# Side-chain swaps in a nanobody against a GreA-family elongation factor

The target was a GreA-family transcription elongation factor from Oxalobacteraceae, or possibly one domain of it.

Target sequence: MKNERYLTQNDAATLSRIAEHLLRMGEVEINAGEQLIDIISTSIILPVDVQRKGYVTLYSTVSYSPVDTEEVRKLTIVCPQDANPQLALISALTPIGLALIGRKALTTVEVALPSKRVEKLKILDVTPLDSTMGELALS

Starting nanobody (VHH): QVQLQESGGGLVQPGGSLRLSCAASGDISDFNLMGWYRQSPGKQRELVATIFSIANMEHVYSVKGRFTISRENAKNAWYLQMNSLKPEDTGVYYCHAFNIDIGSSWGQGTQVTVSS

Co-folded model of the target and the binder:
């Protein structure tokens, strides 16, 4: 199964800094730091002028559905410091954040659950932060 | 893309040491990550060590304290010193480089075998 990841230059830079920080801190965060390095090392870097719509980037809003259900869920992937689960702002370092970052809309991804189970999710749509610039000025 | 070539692999007794070298075909001063991965038979590739060079700061990370990574910019090369080797360290070792503008480059791999 060839589910490649695609990162913008800005996201690759940001994720690299997060990974360096996590590995320097050690302890509980070390596993997430190593996962980020693996994601970066296996990702394709999007050219600067490629439209980001349809790729899961930091601060994009992802609509997805668990496979075999009709339930549509939404979340926004953010840096850890901006996480707020009550507002559906989910850290890139969570299992679902790590599974989604860099993935394309209309692909299926697997998320490792705390119970050692794997949940399959289909990405339905991805809206990048700046796609609403003409209406809402989200910066 | 940068071409990477590993050297220094081979057969070693448990408790022995090896030093792997990665030679790059071009200037490594702009790389953000320079590192080593390994793959044992039937297992996924895993990180062994890496150098971060981000925002004019350098940080090295090694998964095991027995392994040390270093670089020589003048030679466009980086190294993995492996001490106190164990049979579990057997595998193919790949050097890896990452630049934010072009992405990853990988070497062809060098076999390390720790006989038990």
């Amino acid at each position: 199964m060839k589910n490649e990841r695609y990162l913008t230059q800005n996201d690759a830079a940001t994720l690299s800094r997060i990974a360096e920080h996590l590995l320097r801190m050690g302890e509980v965060e070390i596993n997430a730091g190593e996962q980020l390095i693996d994601i970066i090392s296996t990702s394709i870097i999007l050219p600067v002028d490629v439209q980001r719509k349809g790729y899961v980037t930091l601060y994009s809003t992802v609509s997805y559905s668990p496979v075999d259900t009709e339930e549509v869920r939404k979340l926004t992937i953010v840096c850890p410091q901006d996480a707020n689960p009550q507002l559906a702002l989910i850290s890139a370092l969570t299992p679902i954040g790590l599974a989604l970052i860099g993935r394309k809309a209309l692909t299926t991804v697997e998320v490792a659950l705390p119970s050692k189970r794997v949940e399959k999710l289909k990405i339905l749509d991805v809206t990048p932060l700046d796609s609403t610039m003409g209406e809402l000025a989200l910066s | 893309q940068v071409q990477l070539q590993e050297s220094g692999g081979g057969l070693v007794q448990p408790g022995g040491s090896l030093r792997l070298s990665c030679a790059a075909s071009g200037d490594i001063s702009d790389f953000n990550l320079m590192g080593w991965y390994r793959q044992s038979p039937g297992k996924q590739r895993e990180l062994v060590a890496t150098i971060f060079s981000i925002a004019n700061m350098e940080h090295v990370y090694s998964v095991k304290g027995r392994f040390t990574i270093s670089r020589e910019n003048a030679k466009n090369a980086w190294y993995l010193q492996m001490n106190s080797l164990k049979p579990e360290d057997t595998g193919v070792y790949y050097c890896h480089a990452f630049n934010i503008d072009i992405g990853s480059s990988w070497g062809q791999g060098t076999q390390v075998t720790v006989s038990s």

Residues are numbered sequentially along each chain, not by an antibody convention. All structures were predicted, and every verdict on binding was computed from them, not measured.

The starting design lay across a mostly helical face of the target. In CDR2, Phe52 rested against target Ala19, Glu20, Leu23 and Ile37, with the binder's Ile54 and His59 nearby. In CDR3, Phe98 covered target Ile40 and Ile45, Ile100 met target Gln9, Ala12 and Ala13, and Ser104 hydrogen-bonded to the backbone of target Ser41. Leu33 of CDR1 and framework Leu47 both touched target Ile37. Elsewhere in the framework, Tyr37, Arg45 and Tyr61 made polar contacts with target Ser41, Asp38 and Glu34, respectively. Each mutant was built on the running best, initially this design, and compared with it.

1. F52Y + I100R gave a far poorer predicted binder and was discarded. The nanobody adopted a different pose. Tyr52 hydrogen-bonded to target Glu20 and still touched Ile37, but lacked the phenylalanine's contacts with Ala19 and Leu23. Arg100 left the isoleucine's site for a salt bridge with target Asp38. The new polar contacts apparently did not repay the lost nonpolar ones, although neither swap could be blamed separately.

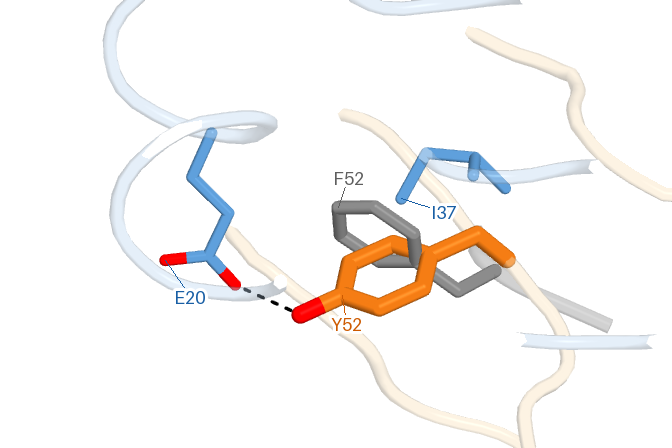
The F52Y swap with target Glu20 and Ile37, the old binder laid onto the new pose, showing the old side chain in gray, the new one in orange and target residues in blue. Only one of the repeated predictions is pictured each time, with dashes for its possible hydrogen bonds; the text goes by what most predictions agree on, which may be fewer bonds.

2. With H59Q, predicted binding was reduced, and the starting design remained the running best. Glutamine at this CDR2 position lay against target Glu20 and Arg24, just as histidine had. The flat ring may have fitted those long side chains better, but the contacts alone did not explain the difference.

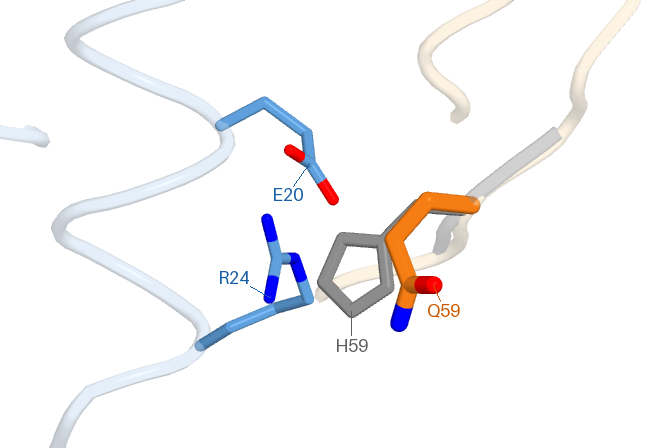
The H59Q swap beside target Glu20 and Arg24.

3. I100V improved the modelled interface, and this mutant became the running best. Valine, one carbon smaller, kept the contacts with target Ala12 and Ala13 and gave up the one with Gln9. The binder's Tyr61 also lost touch with target Ile30. Since the gain came with less contact, a plausible reading is that a compact nonpolar side chain let CDR3 settle more comfortably against the alanines.

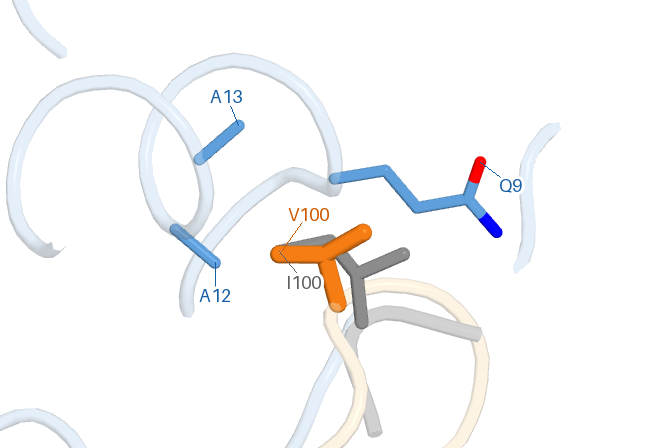
The I100V swap with target Gln9, Ala12 and Ala13.

4. After S104H, the modelled interface deteriorated sharply, so serine stayed. Ser104 had touched target Ser41 and hydrogen-bonded to its backbone, whereas the mutant could not be placed on the target with confidence. A backbone hydrogen bond demands a particular distance and angle, which a bulky, rigid ring may have been unable to meet.

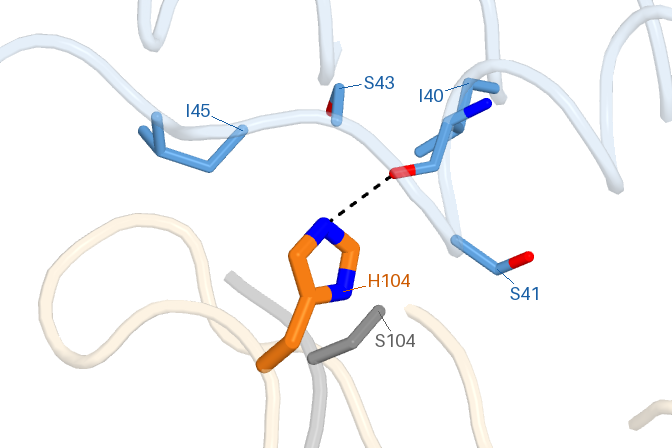
The S104H swap near target Ile40, Ser41, Ser43 and Ile45.

5. F98S greatly reduced predicted binding and was not kept. In the running best, Phe98 spanned a nonpolar patch formed by target Ala12, Ile40 and Ile45. With serine there, no reliable arrangement of the complex emerged. A small hydroxyl side chain probably left the patch uncovered, suggesting that the aromatic ring served as an anchor.

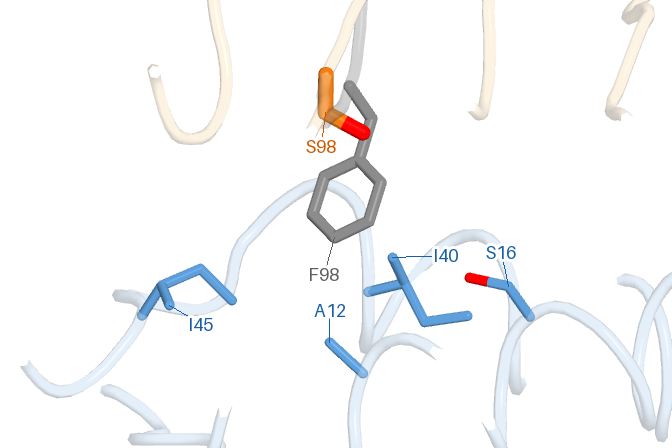
The F98S mutant laid onto the earlier design's pose, with target Ala12, Ser16, Ile40 and Ile45.

6. The V100Q mutant was a much poorer predicted binder, and valine was retained. Val100 had sat against target Ala12 and Ala13, but the mutant's placement was too uncertain to assign contacts. Alanine side chains offer an amide no hydrogen-bond partner. A preference for compact nonpolar residues would fit this result, valine's advantage over isoleucine and the poor showing of the arginine-containing double mutant.

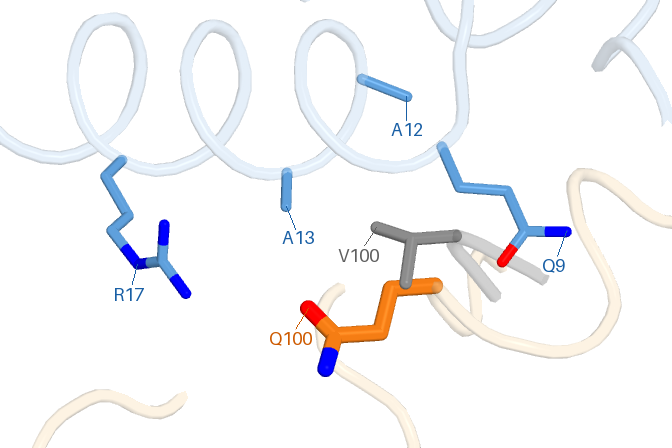
The V100Q swap with target Gln9, Ala12, Ala13 and Arg17.

7. L33V + F52N caused a large deterioration of the modelled interface, and both swaps were dropped. Leu33 had only grazed target Ile40, while Phe52 had covered target Ala19, Glu20, Leu23 and Ile37. The prediction gave the mutant no trustworthy position. Loss of the broad aromatic contact seemed the likelier cause, but the paired swaps left that unproven.

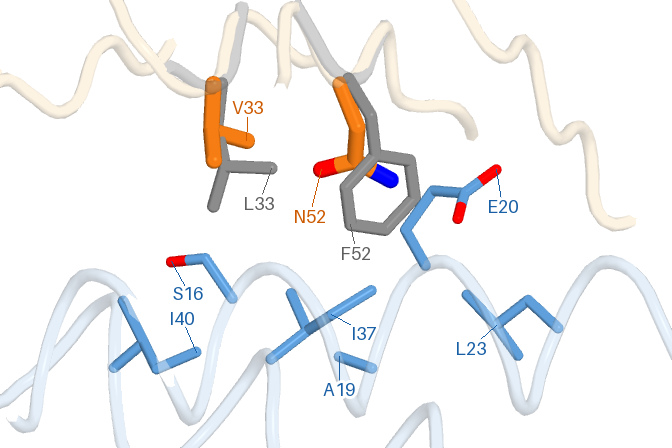
The L33V + F52N mutant laid onto the earlier design's pose, with target Ser16, Ala19, Glu20, Leu23, Ile37 and Ile40.

8. S53D + E58H left predicted binding essentially unchanged, and the I100V mutant remained the running best. Neither original CDR2 residue had made a consistent contact. His58 now lay against target Leu23 and Glu34 and hydrogen-bonded to the latter, while Asp53 brought a negative charge close to that of target Glu20. A useful contact and a repulsion may have cancelled each other.

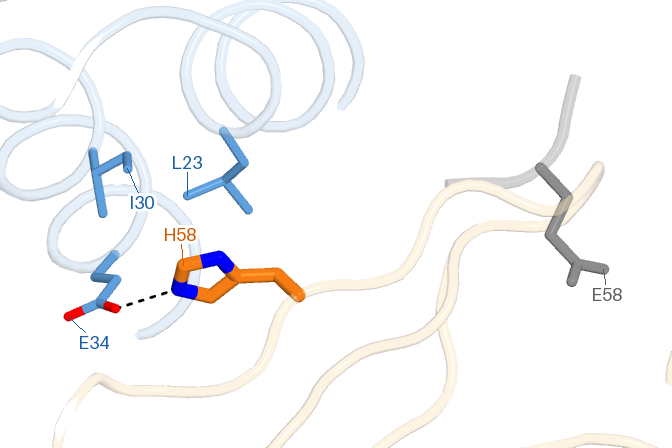
The E58H swap with target Leu23, Ile30 and Glu34, the old binder laid onto the new pose.

9. E58H + S104N produced a better predicted binder, and both swaps joined the running best. His58 again engaged target Leu23 and Glu34. Asn104 still touched target Ser41, but exchanged serine's hydrogen bond for bonds to the backbone of Ile40 and Ser43, a role suited to an amide that can both donate and accept. Elsewhere, the binder's Leu47, Thr50 and Asn56 gained contacts with target Glu34, Ile37 and Glu20, respectively. Its His59 lost target Glu20 and Arg24, and its Tyr61 lost target Leu23. Neither swap was tested alone, so the credit belonged to the pair.

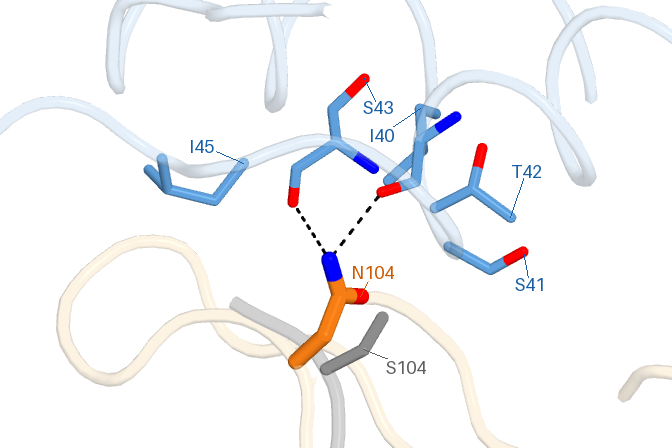
The S104N swap with target Ile40, Ser41, Thr42, Ser43 and Ile45.

10. Predicted binding was reduced by N56R, which was set aside. Asn56 in CDR2 had hydrogen-bonded to both target Glu20 and Arg24, whereas arginine found no lasting partner. The binder's His59 returned to those residues and its Ile54 met target Arg17, but its Leu47, Thr50 and His58 each lost contact with a target neighbor. The long, positive side chain may have been repelled by target Arg24, shifting the loop.

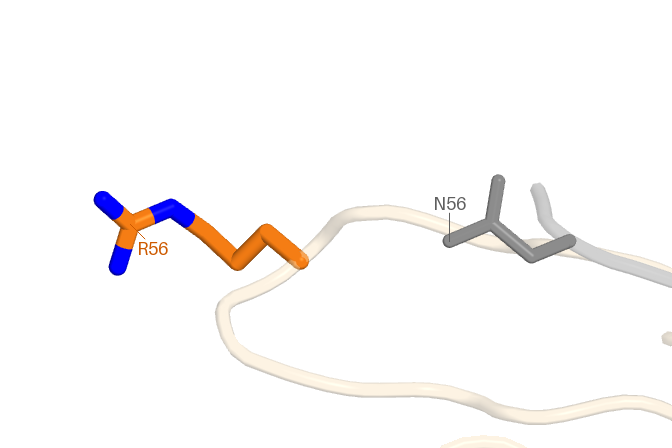
The N56R swap, the old binder laid onto the new pose, with no target residue close enough to be drawn.

11. D101N made little difference to predicted binding and was not carried forward. Aspartate and asparagine alike only brushed target Gln9, although framework Trp106 gained a hydrogen bond to the backbone of target Ser41. The negative charge at this CDR3 position appeared to matter little.

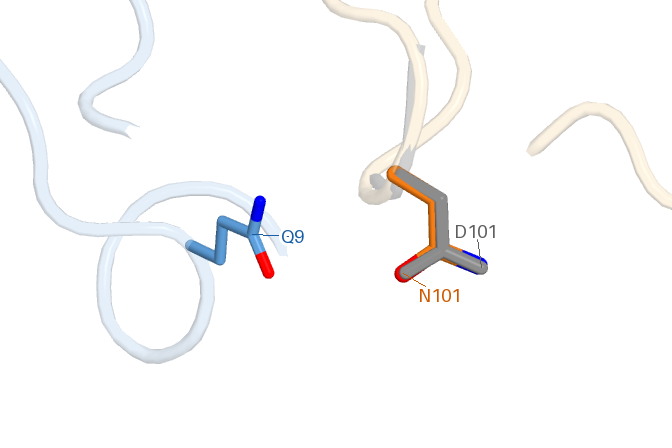
The D101N swap beside target Gln9.

12. With I54S, the modelled interface improved, giving a new running best. By this stage Ile54 in CDR2 had no persistent contact with the target. Serine hydrogen-bonded to target Glu20, while the binder's Phe52 lost its contact with target Ile37. The benefit probably came from replacing an idle hydrophobic group with a small donor suited to the nearby carboxylate.

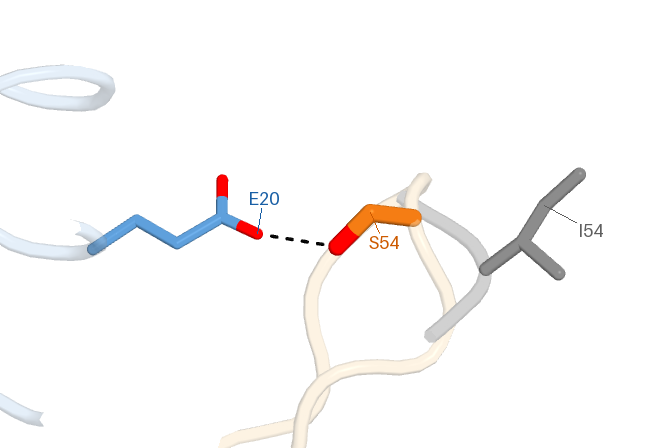
The I54S swap beside target Glu20.

13. The N56F mutant was about as good a predicted binder as the running best, which kept its asparagine. Phenylalanine gave up the hydrogen bonds to target Glu20 and Arg24, but lay against both and reached Leu23. The binder's Phe52 regained target Ile37, and its Ser54 hydrogen-bonded to target Arg24. These gains may have offset the lost bonds. Tolerance of a large ring also suggested that arginine's difficulty here had been more than bulk.

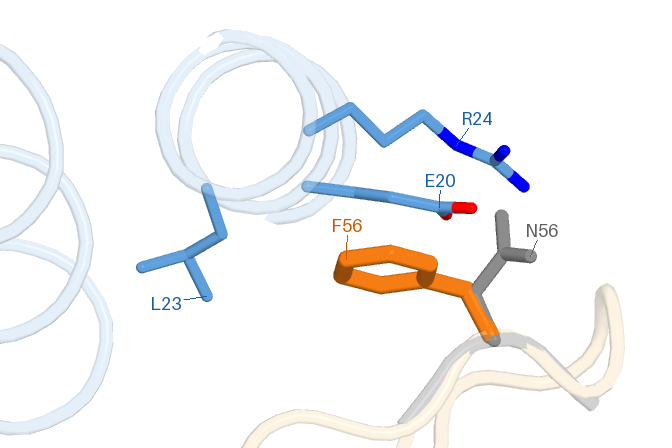
The N56F swap with target Glu20, Leu23 and Arg24.

14. Predicted binding was practically unchanged by L33I, so leucine stayed. At this CDR1 position, leucine had made glancing contact with target Ser16, and isoleucine skimmed Ser16, Ile37 and Ile40. Target Ile37 also exchanged a contact with the binder's Thr50 for one with Phe52. So lightly engaged a position seemed to have little preference between the isomers.

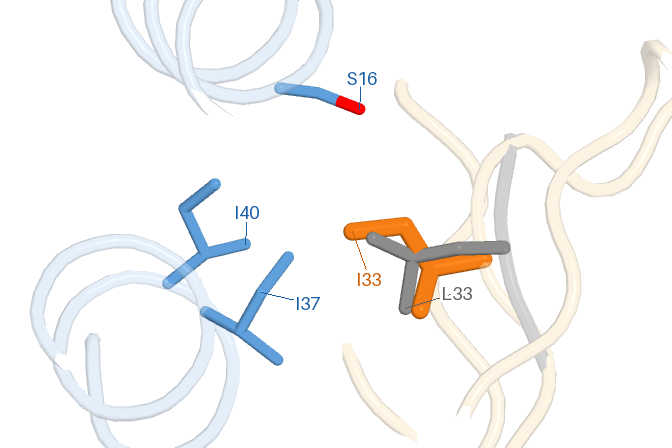
The L33I swap with target Ser16, Ile37 and Ile40.

15. N104M made the modelled interface deteriorate and was rejected. Methionine lay against target Ile40 and Ser41 but lacked asparagine's hydrogen bonds to the backbone of Ile40 and Ser43. The binder's His96 also lost target Ser41. Its Val100 gained a contact with target Ala13 and bonded through its own backbone to target Gln9, evidently without making up the loss. Together with the serine and histidine results, this pointed to a need for a small polar side chain at binder position 104.

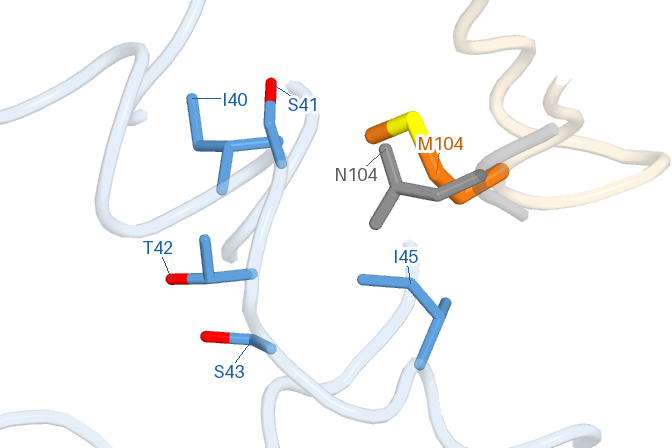
The N104M swap with target Ile40, Ser41, Thr42, Ser43 and Ile45.

The best design overall was mutant 12, carrying I54S + E58H + I100V + S104N. It was a far better predicted binder than the starting design, and its interface was modelled with confidence.

Final sequence: QVQLQESGGGLVQPGGSLRLSCAASGDISDFNLMGWYRQSPGKQRELVATIFSSANMHHVYSVKGRFTISRENAKNAWYLQMNSLKPEDTGVYYCHAFNVDIGNSWGQGTQVTVSS

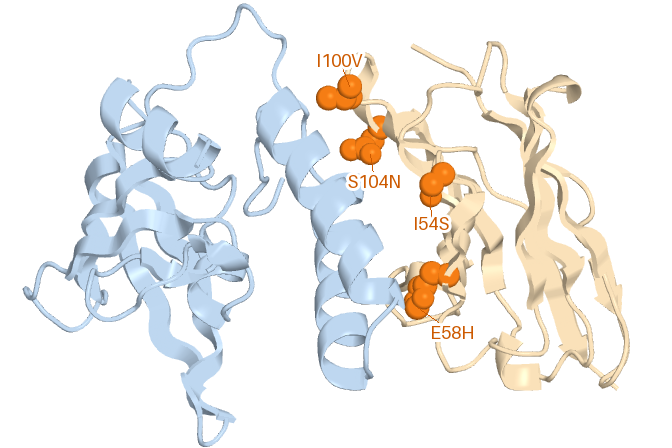
The whole final complex, with the target in pale blue, the binder in pale orange and the side chains that differ from the start as orange spheres.

Against this target, the predictions favored nonpolar contacts bordered by well-placed hydrogen bonds. Binder position 98 called for a large hydrophobic group, with phenylalanine covering target Ala12, Ile40 and Ile45. Phe52, against target Glu20 and Leu23, also appeared worth keeping, although it was only changed in double mutants. Position 100 did best with compact valine, near the target helix bearing Gln9, Ala12 and Ala13. The binder's Tyr37, Leu47, Thr50, His96 and Trp106 met the target between Glu34 and Ser41, but were never varied.

Among polar groups, the predictions favored Ser54 facing target Glu20 and, as a pair, His58 facing target Glu34 and Asn104 reaching the backbone of target Ile40 and Ser43. Binder position 56 accepted either neutral residue tried, asparagine or phenylalanine, and positions 33 and 101 tolerated conservative swaps. The changes to avoid, by these predictions, were trading Phe98 for a small polar residue, placing a long polar side chain at 100, putting histidine or methionine at 104, replacing His59 with glutamine, and setting arginine at 56 beside the target's own Arg24.